Designing a minibinder against the molybdopterin synthase catalytic subunit

The surface this binder covers, on the molybdopterin synthase catalytic subunit of a Verrucomicrobiota bacterium, takes in parts of two helices and the neighboring strands and loops. The 65-residue binder meets it with its first helix, third strand and tail. All structures and gains or losses in binding described here are computed, and none has been checked by experiment.

Target sequence: MKLFVQLSSDPIAPLPDAGDSTAGAVITFSGVVRDKEENHPITSLFYEAYHPMAEAQIRDIAQKLSNQHPCTSVEILHRLGHIQVGEASLWIRVKAPHRKEAFALLTQFLDRLKQDVPIWKTQPSQ

Starting binder sequence: DLERIIRMGKNFYEYHKKNGKDDEDFKNNKITLKIELKDGKVIYQLIDPKGKVKNEMILPEDYRN

Predicted structure:
């Protein structure tokens, strides 16, 4: 399984796609900053991470989930720092032979990311 | 949410234990995990037998990803 993980303050740009003839399903997910945080209007968020544990936890979670839901590729970009409303904070591409494995990995990864990875939002701006 | 705070503390301890596997204090289970809630923050510390802080992670108490 191919695995790529990057945490960066740079704006997210989708990675080049070399293709995979063995993958019948490709799912791309974008987590986008919304105009409300806990029902309060905001204009931006600030993301921080505990390095390098955040990266290591993401890699470990993705590898373990791929063992349970065989996928050929998982690519994860998480943006840090100030992120404006409408900009992506998270980008994930999952490739799998079939859609069931791709959706299962993606949904479970998103839950684990919230629970187990030290990446957090601080001081929303209005 | 106390469960989430404890879960993250366990992850923090296990991460540093794995990456400190040559450390005799980790090998001999002599490292203390301290969790403190103060001023709206959660402070995680790994403390050696001499009371020295080896690692520290500070998060907002109600952090969200």
């Amino acid at each position: 399984m191919k695995l790529f993980v990057q945490l960066s303050s740079d704006p997210i740009a989708p990675l080049p796609d070399a293709g995979d003839s063995t993958a019948g399903a490709v799912i791309t997910f974008s987590g986008v900053v919304r105009d409300k945080e806990e029902n309060h209007p905001i204009t931006s968020l600030f993301y921080e991470a505990y390095h390098p544990m955040a990266e290591a936890q993401i890699r470990d979670i993705a590898q373990k989930l791929s063992n349970q839901h065989p996928c050929t590729s998982v690519e994860i970009l998480h943006r840090l720092g100030h992120i404006q409303v409408g900009e992506a904070s998270l980008w994930i591409r999952v490739k799998a032979p079939h859609r069931k494995e791709a959706f299962a990995l993606l949904t479970q990864f998103l839950d684990r990311l919230k629970q187990d990875v030290p990446i957090w939002k601080t001081q929303p701006s209005q | 949410d106390l469960e989430r705070i404890i879960r993250m503390g366990k992850n923090f301890y296990e991460y540093h234990k794995k990456n400190g596997k040559d450390d005799e204090d980790f090998k001999n289970n002599k490292i203390t995990l301290k969790i403190e809630l103060k001023d709206g923050k959660v402070i995680y510390q790994l403390i050696d037998p001499k009371g020295k802080v080896k690692n520290e992670m500070i998060l907002p108490e109600d952090y969200r990803n």

Each candidate makes one or two swaps in the running best, initially the starting binder, and is compared with it.

What happens when the binder's first helix takes Arg7 to Val and Phe12 to Tyr?

Result: The candidate ranks lower and is dropped. Arg7 forms a salt bridge with target Asp116, which valine only grazes. Tyr12 keeps phenylalanine's contacts with target Tyr50 and Met53. Elsewhere, binder Asn55 gains a hydrogen bond to Tyr50, while binder Asn11 loses one to the Asp116 backbone. The missing salt bridge is a plausible cause, though neither swap is tested alone.

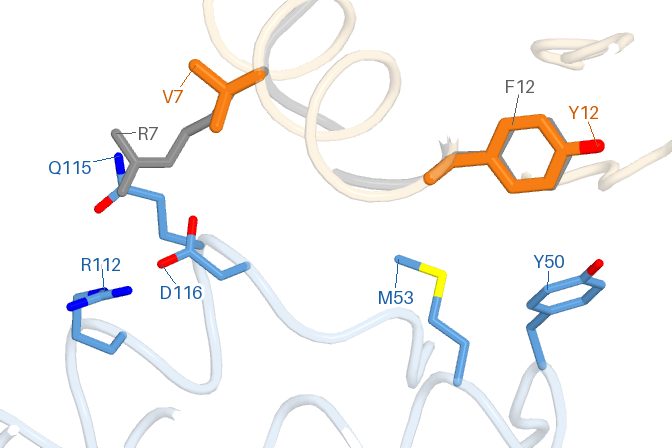
Phe12 to Tyr and Arg7 to Val near target Tyr50, Met53 and Asp116, with old side chains gray, new ones orange and target residues blue. The close-ups each come from a single predicted structure, whose polar contacts are dashed; the text follows the consensus of the predictions, so the two can differ.

How does the binder fare with Asn11 to Leu and Asn55 to Ala?

Result: It is predicted to bind more tightly and becomes the running best. On the first helix, Leu11 trades asparagine's hydrogen bonds to target Asp116 for nonpolar contact with that residue. Position 55, on the third strand, only brushes target Tyr50 either way. Leucine may be easier to bury than a polar amide, but the credit belongs to the pair.

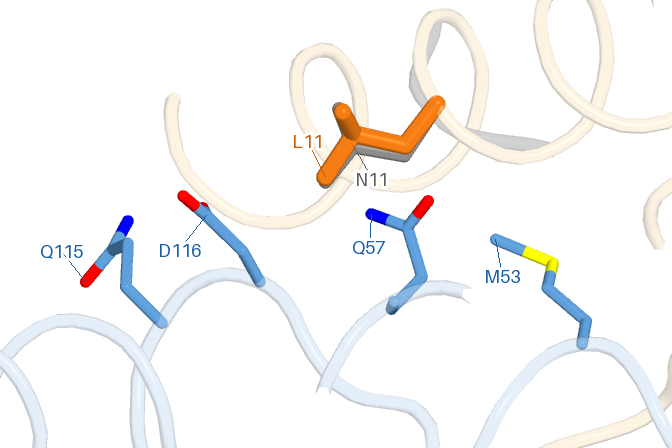
Asn11 to Leu, with target Met53, Gln57, Gln115 and Asp116.

What about Arg7 to Asn together with Asn65 to Arg, at the binder's tip?

Result: These swaps are predicted to destabilize the complex and are discarded. Asn7 offers target Asp116 a neutral hydrogen bond in place of the salt bridge. Arg65 bonds to target His78 and still touches Lys114, but loses asparagine's hydrogen bonds to the backbone of Leu113 and Ile119. Either loss could matter.

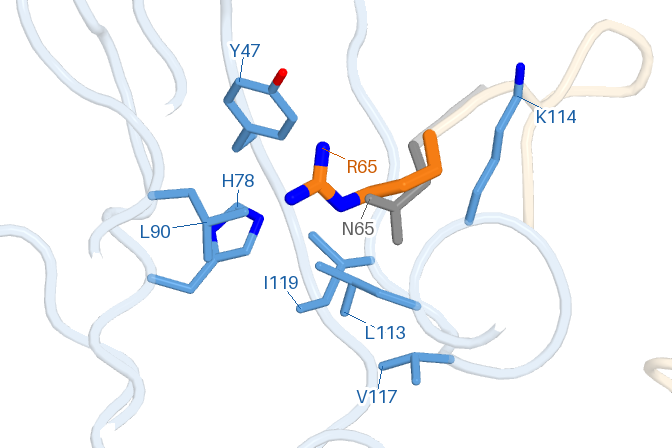
Asn65 to Arg, with target His78, Leu113, Lys114 and Ile119.

Does Ala55 to Met make a difference?

Result: The swap is predicted to be tolerated, with no clear change, so Ala55 stays. Despite its length, methionine skims target Tyr50 just as alanine does, suggesting that this position lies at the rim of the interface.

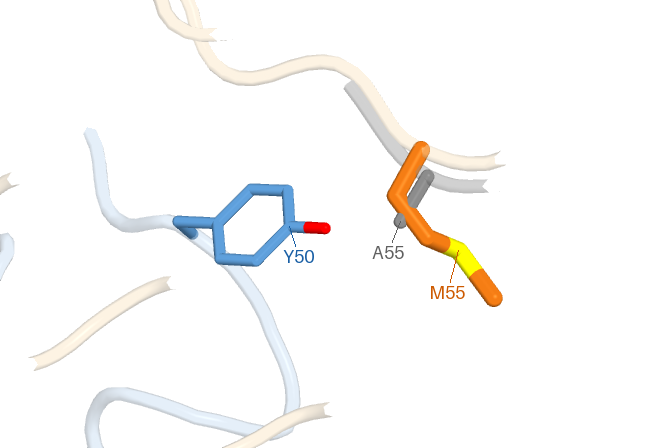
Ala55 to Met beside target Tyr50.

What does Met8 to Gln do in the first helix?

Result: It is expected to reduce affinity and is not kept. Met8 rests against target Asp116, Val117 and Pro118, whereas glutamine makes only glancing contact there and with Gln115. The side chains are similar in length, so this patch probably favors methionine's nonpolar character.

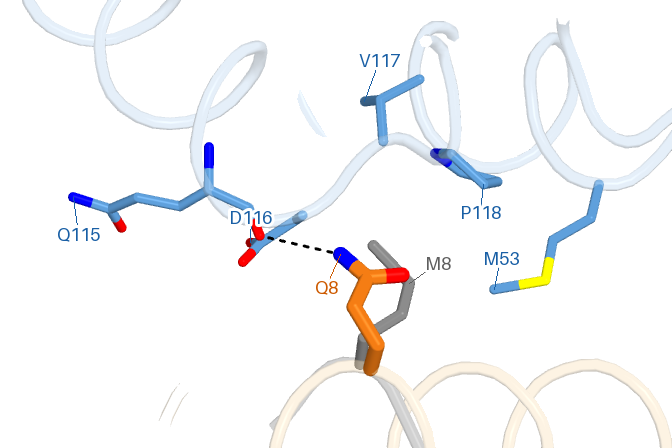
Met8 to Gln, with target Gln115, Asp116, Val117 and Pro118.

How do Tyr15 to Val and Pro60 to Tyr turn out?

Result: The candidate ranks far lower and is set aside. In the running best, Tyr15 on the first helix covers target Pro52, Met53 and Ala56, and Pro60 on the third strand lies against target Trp120. The candidate's placement is too uncertain to describe new contacts. Valine may be too short, or tyrosine a poor substitute for proline's compact, rigid ring.

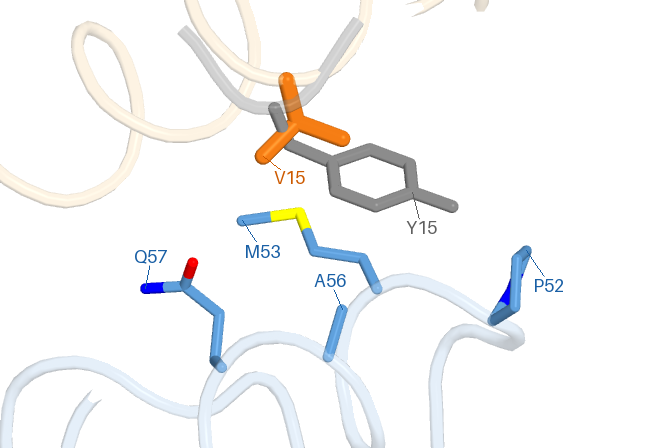
Tyr15 to Val, with target Pro52, Met53, Ala56 and Gln57.

And Tyr15 to Phe with Asn65 to His?

Result: This pair is predicted to stabilize the complex and is carried forward. Phe15 covers the same nonpolar target residues as tyrosine, so the hydroxyl seems dispensable. His65 gives up asparagine's bonds to the target backbone at Leu113 and Ile119, but nestles among His78, Leu113, Lys114 and Ile119. It hydrogen-bonds to His78 and, through backbone, to target Lys121. A ring that can both pack and bond may suit this pocket, though the two swaps' effects cannot be separated.

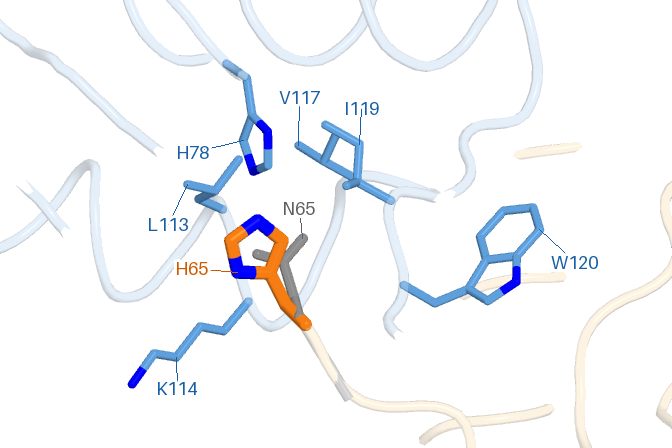
Asn65 to His, with target His78, Leu113, Lys114 and Ile119.

What comes of Glu56 to Asp and Pro60 to Lys, both on the third strand?

Result: They are predicted to be very damaging and are left behind. Asp56 gains a backbone hydrogen bond with target Tyr50, and Lys60 forms a salt bridge with target Glu48. However, proline's contact with target Trp120 disappears, as does that of binder Tyr63. Binder Arg64 also loses its salt bridge to target Glu38 and its backbone bond to Lys121. Proline may be what holds the tail in position.

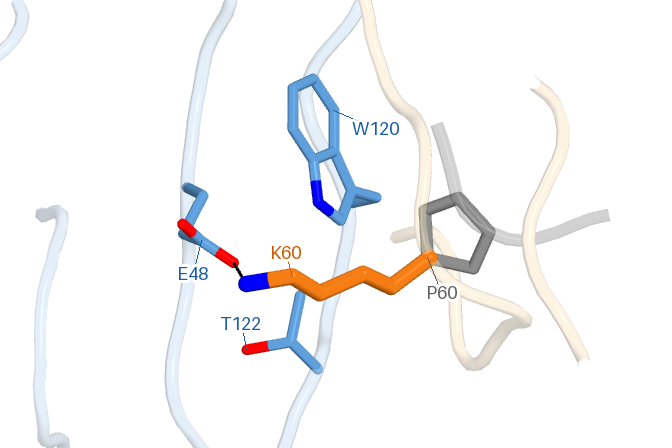
Pro60 to Lys, with target Glu48, Trp120 and Thr122.

What is the effect of Arg64 to Leu in the tail?

Result: The candidate is predicted to bind more weakly, so arginine stays. Although near the target's positive Lys121, Arg64 bonds to that residue's backbone and forms salt bridges with target Glu37 and Glu38. Leucine makes no lasting contact, and neighboring His65 loses its hold on target His78 and Leu113. Binder Arg4 gains a hydrogen bond to the target's Lys114 backbone, apparently too little to compensate.

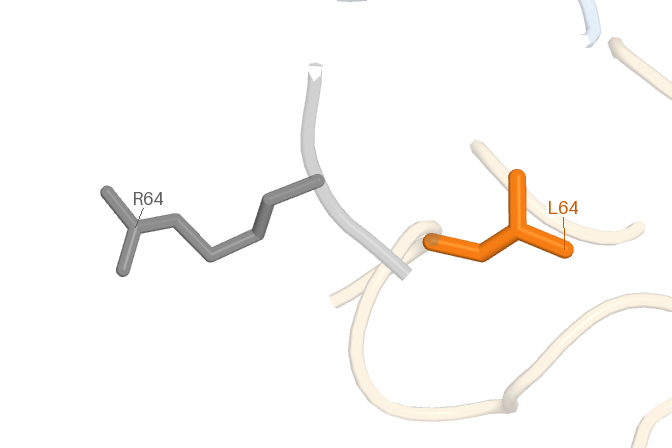
Arg64 to Leu, with the old binder laid onto the new pose and no target residue close enough to be drawn.

How does Leu59 to Met compare?

Result: It is expected to enhance affinity, giving a new running best. From the third strand, leucine touches target Trp120, while methionine reaches both Trp120 and Pro118. Its longer, flexible chain probably fits better across the two rings.

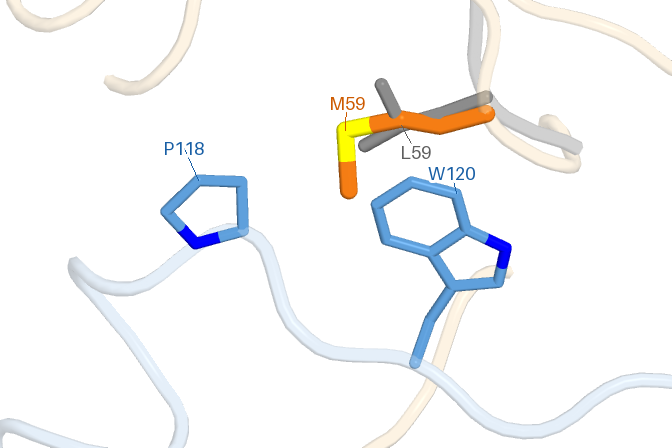
Leu59 to Met, with target Pro118 and Trp120.

What follows from Lys30 to Leu and Glu56 to Lys?

Result: The pair ranks lower and is not adopted. Position 30, in a binder loop, has no sustained target contact with either side chain, and position 56 only grazes target Tyr50 with either charge. The contacts do not explain the drop.

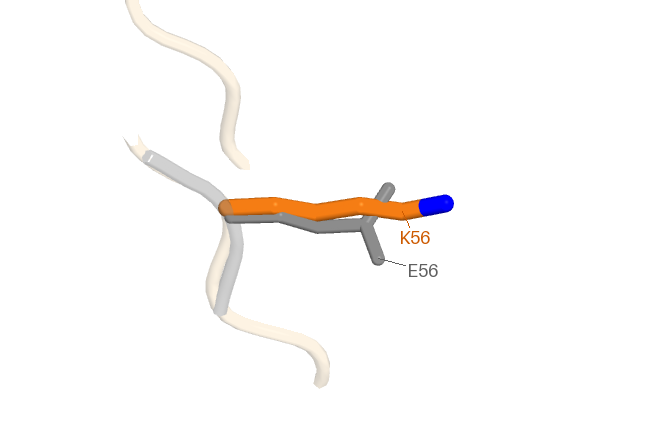
Glu56 to Lys, with no target residue near enough to be drawn.

What if Lys30 to Leu is paired with Glu61 to Tyr?

Result: This combination is predicted to be damaging and is dropped. Neither loop position holds the target steadily before or after, so again the contacts offer no explanation.

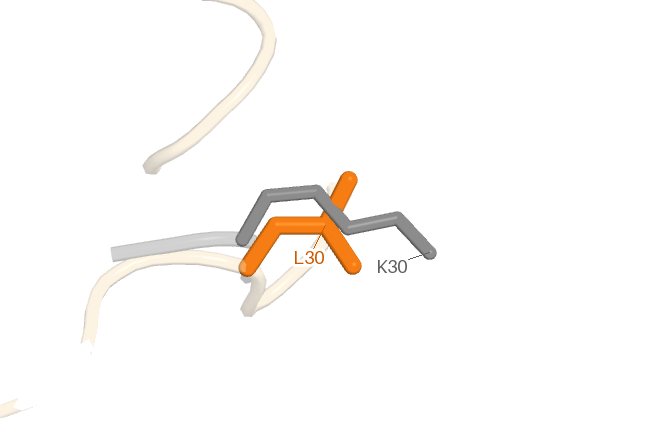
Lys30 to Leu, with no target residue near enough to be drawn.

What does Glu56 to Lys do alone?

Result: The candidate ranks about level, and Glu56 stays. Both side chains merely skim target Tyr50. Since this charge reversal is tolerated, Lys30 to Leu is the likelier cause of the drop when the two are combined, perhaps through an effect on the binder itself.

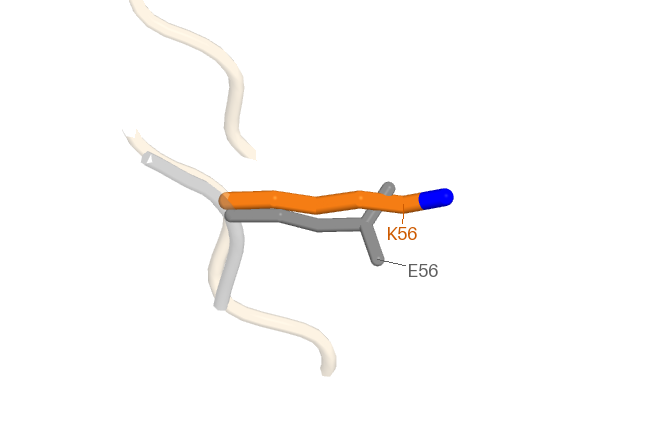
Glu56 to Lys on its own, with no target residue close enough to show.

Where do Phe15 to Leu and Glu56 to Gln leave the design?

Result: It is predicted to bind much more weakly, and neither swap is kept. Leu15 retains target Met53 but loses Pro52 and Ala56. Gln56 gains a backbone hydrogen bond with target Tyr50, binder Met57 reaches Met53, and binder Arg4 bonds to the target's Lys114 backbone. These additions fail to offset what is probably the main cost, losing the broad aromatic ring.

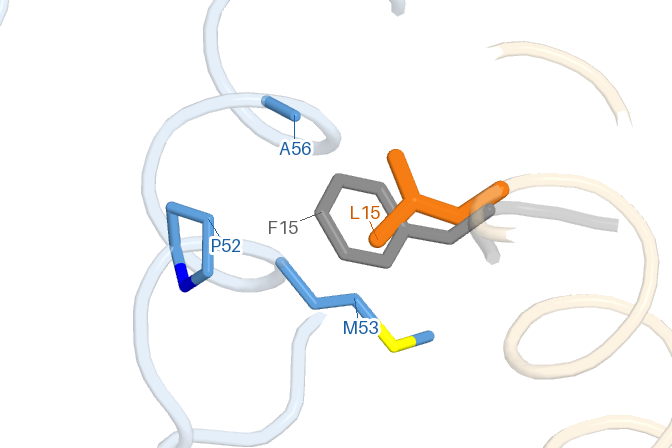
Phe15 to Leu, with target Pro52, Met53 and Ala56.

How about Met8 to Ser and Ala55 to Ser?

Result: The swaps are predicted to destabilize the complex greatly and are discarded. Small, polar Ser8 loses methionine's contacts with target Asp116 and Pro118, while Ser55 brushes target Tyr50 as alanine does. Position 8 is the likelier source, in line with the glutamine result.

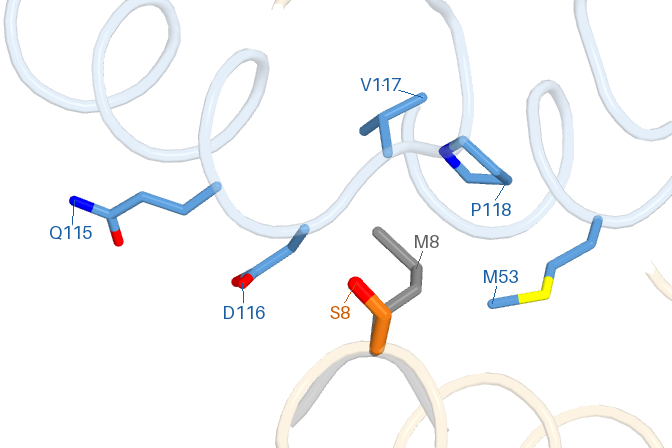
Met8 to Ser, with target Asp116, Val117 and Pro118.

Does Arg4 to Lys shift anything?

Result: Predicted affinity is essentially unchanged, and Arg4 remains. Early in the first helix, arginine has only faint contact with target Lys114, and lysine has none that persists. There seems to be little here to lose.

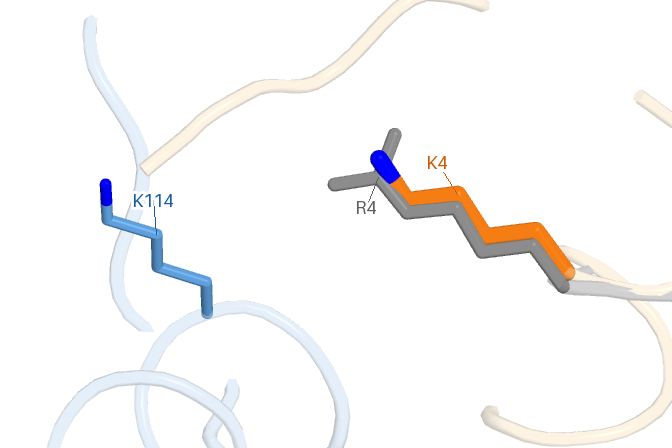
Arg4 to Lys near target Lys114.

What happens with His16 to Asn and Met59 to Leu?

Result: The candidate ranks much lower and is not retained. His16, on the first helix, both leans against and hydrogen-bonds to target Tyr50, whereas the shorter asparagine keeps no steady contact. Leu59 holds target Trp120 but gives up Pro118, undoing an earlier predicted gain. Binder Glu56 picks up a backbone hydrogen bond with Tyr50. The size of the drop suggests that losing histidine adds to the cost.

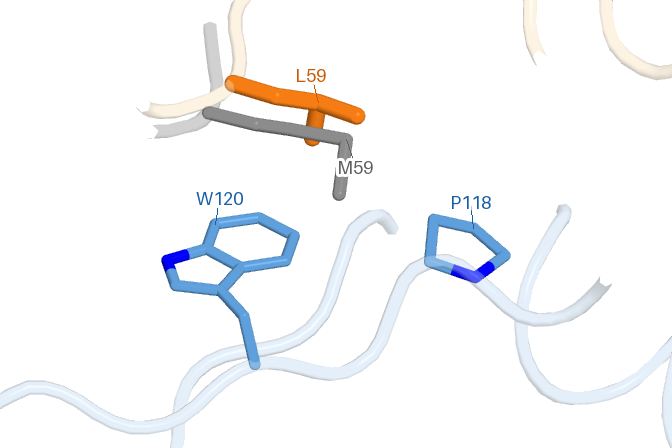
Met59 to Leu, with target Pro118 and Trp120.

The best design overall carries Asn11 to Leu, Asn55 to Ala, Tyr15 to Phe, Asn65 to His and Leu59 to Met. It ranks far higher than the start, and its interface is predicted with confidence.

Final binder sequence: DLERIIRMGKLFYEFHKKNGKDDEDFKNNKITLKIELKDGKVIYQLIDPKGKVKAEMIMPEDYRH

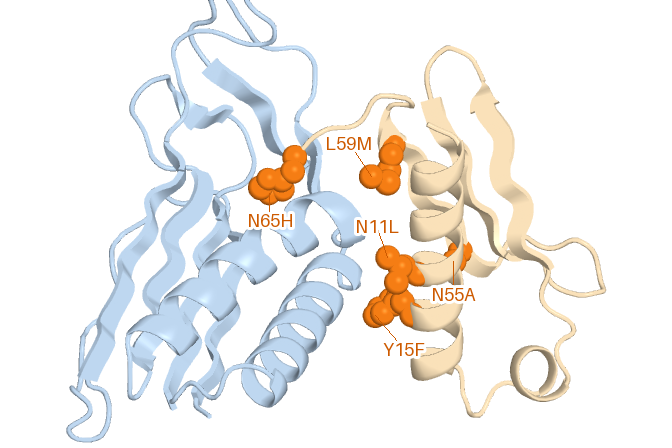
The whole final complex, with the target pale blue, the binder pale orange and side chains that differ from the start as orange spheres.

For this target, the predictions favor a nonpolar center with charged contacts on either side. On the binder's first helix, that means Arg7 paired with target Asp116, Met8 and Leu11 against the surface around it, an aromatic ring at 15 over target Pro52, Met53 and Ala56, and the rings of Phe12 and His16 against target Tyr50. On the strand and tail, binder Met57, Met59, Pro60 and Tyr63 cover target Tyr50, Pro118 and Trp120. Binder Arg64 supplies positive charge to target Glu37 and Glu38, and His65 fits beside target His78.

Binder positions 4, 55 and 56 tolerate the single swaps tried. The predictions argue against polar side chains at 8, smaller ones at 15 or 16, removing the charge at 7 or 64, replacing Pro60 and putting leucine at 30, although several of these warnings rest on paired swaps.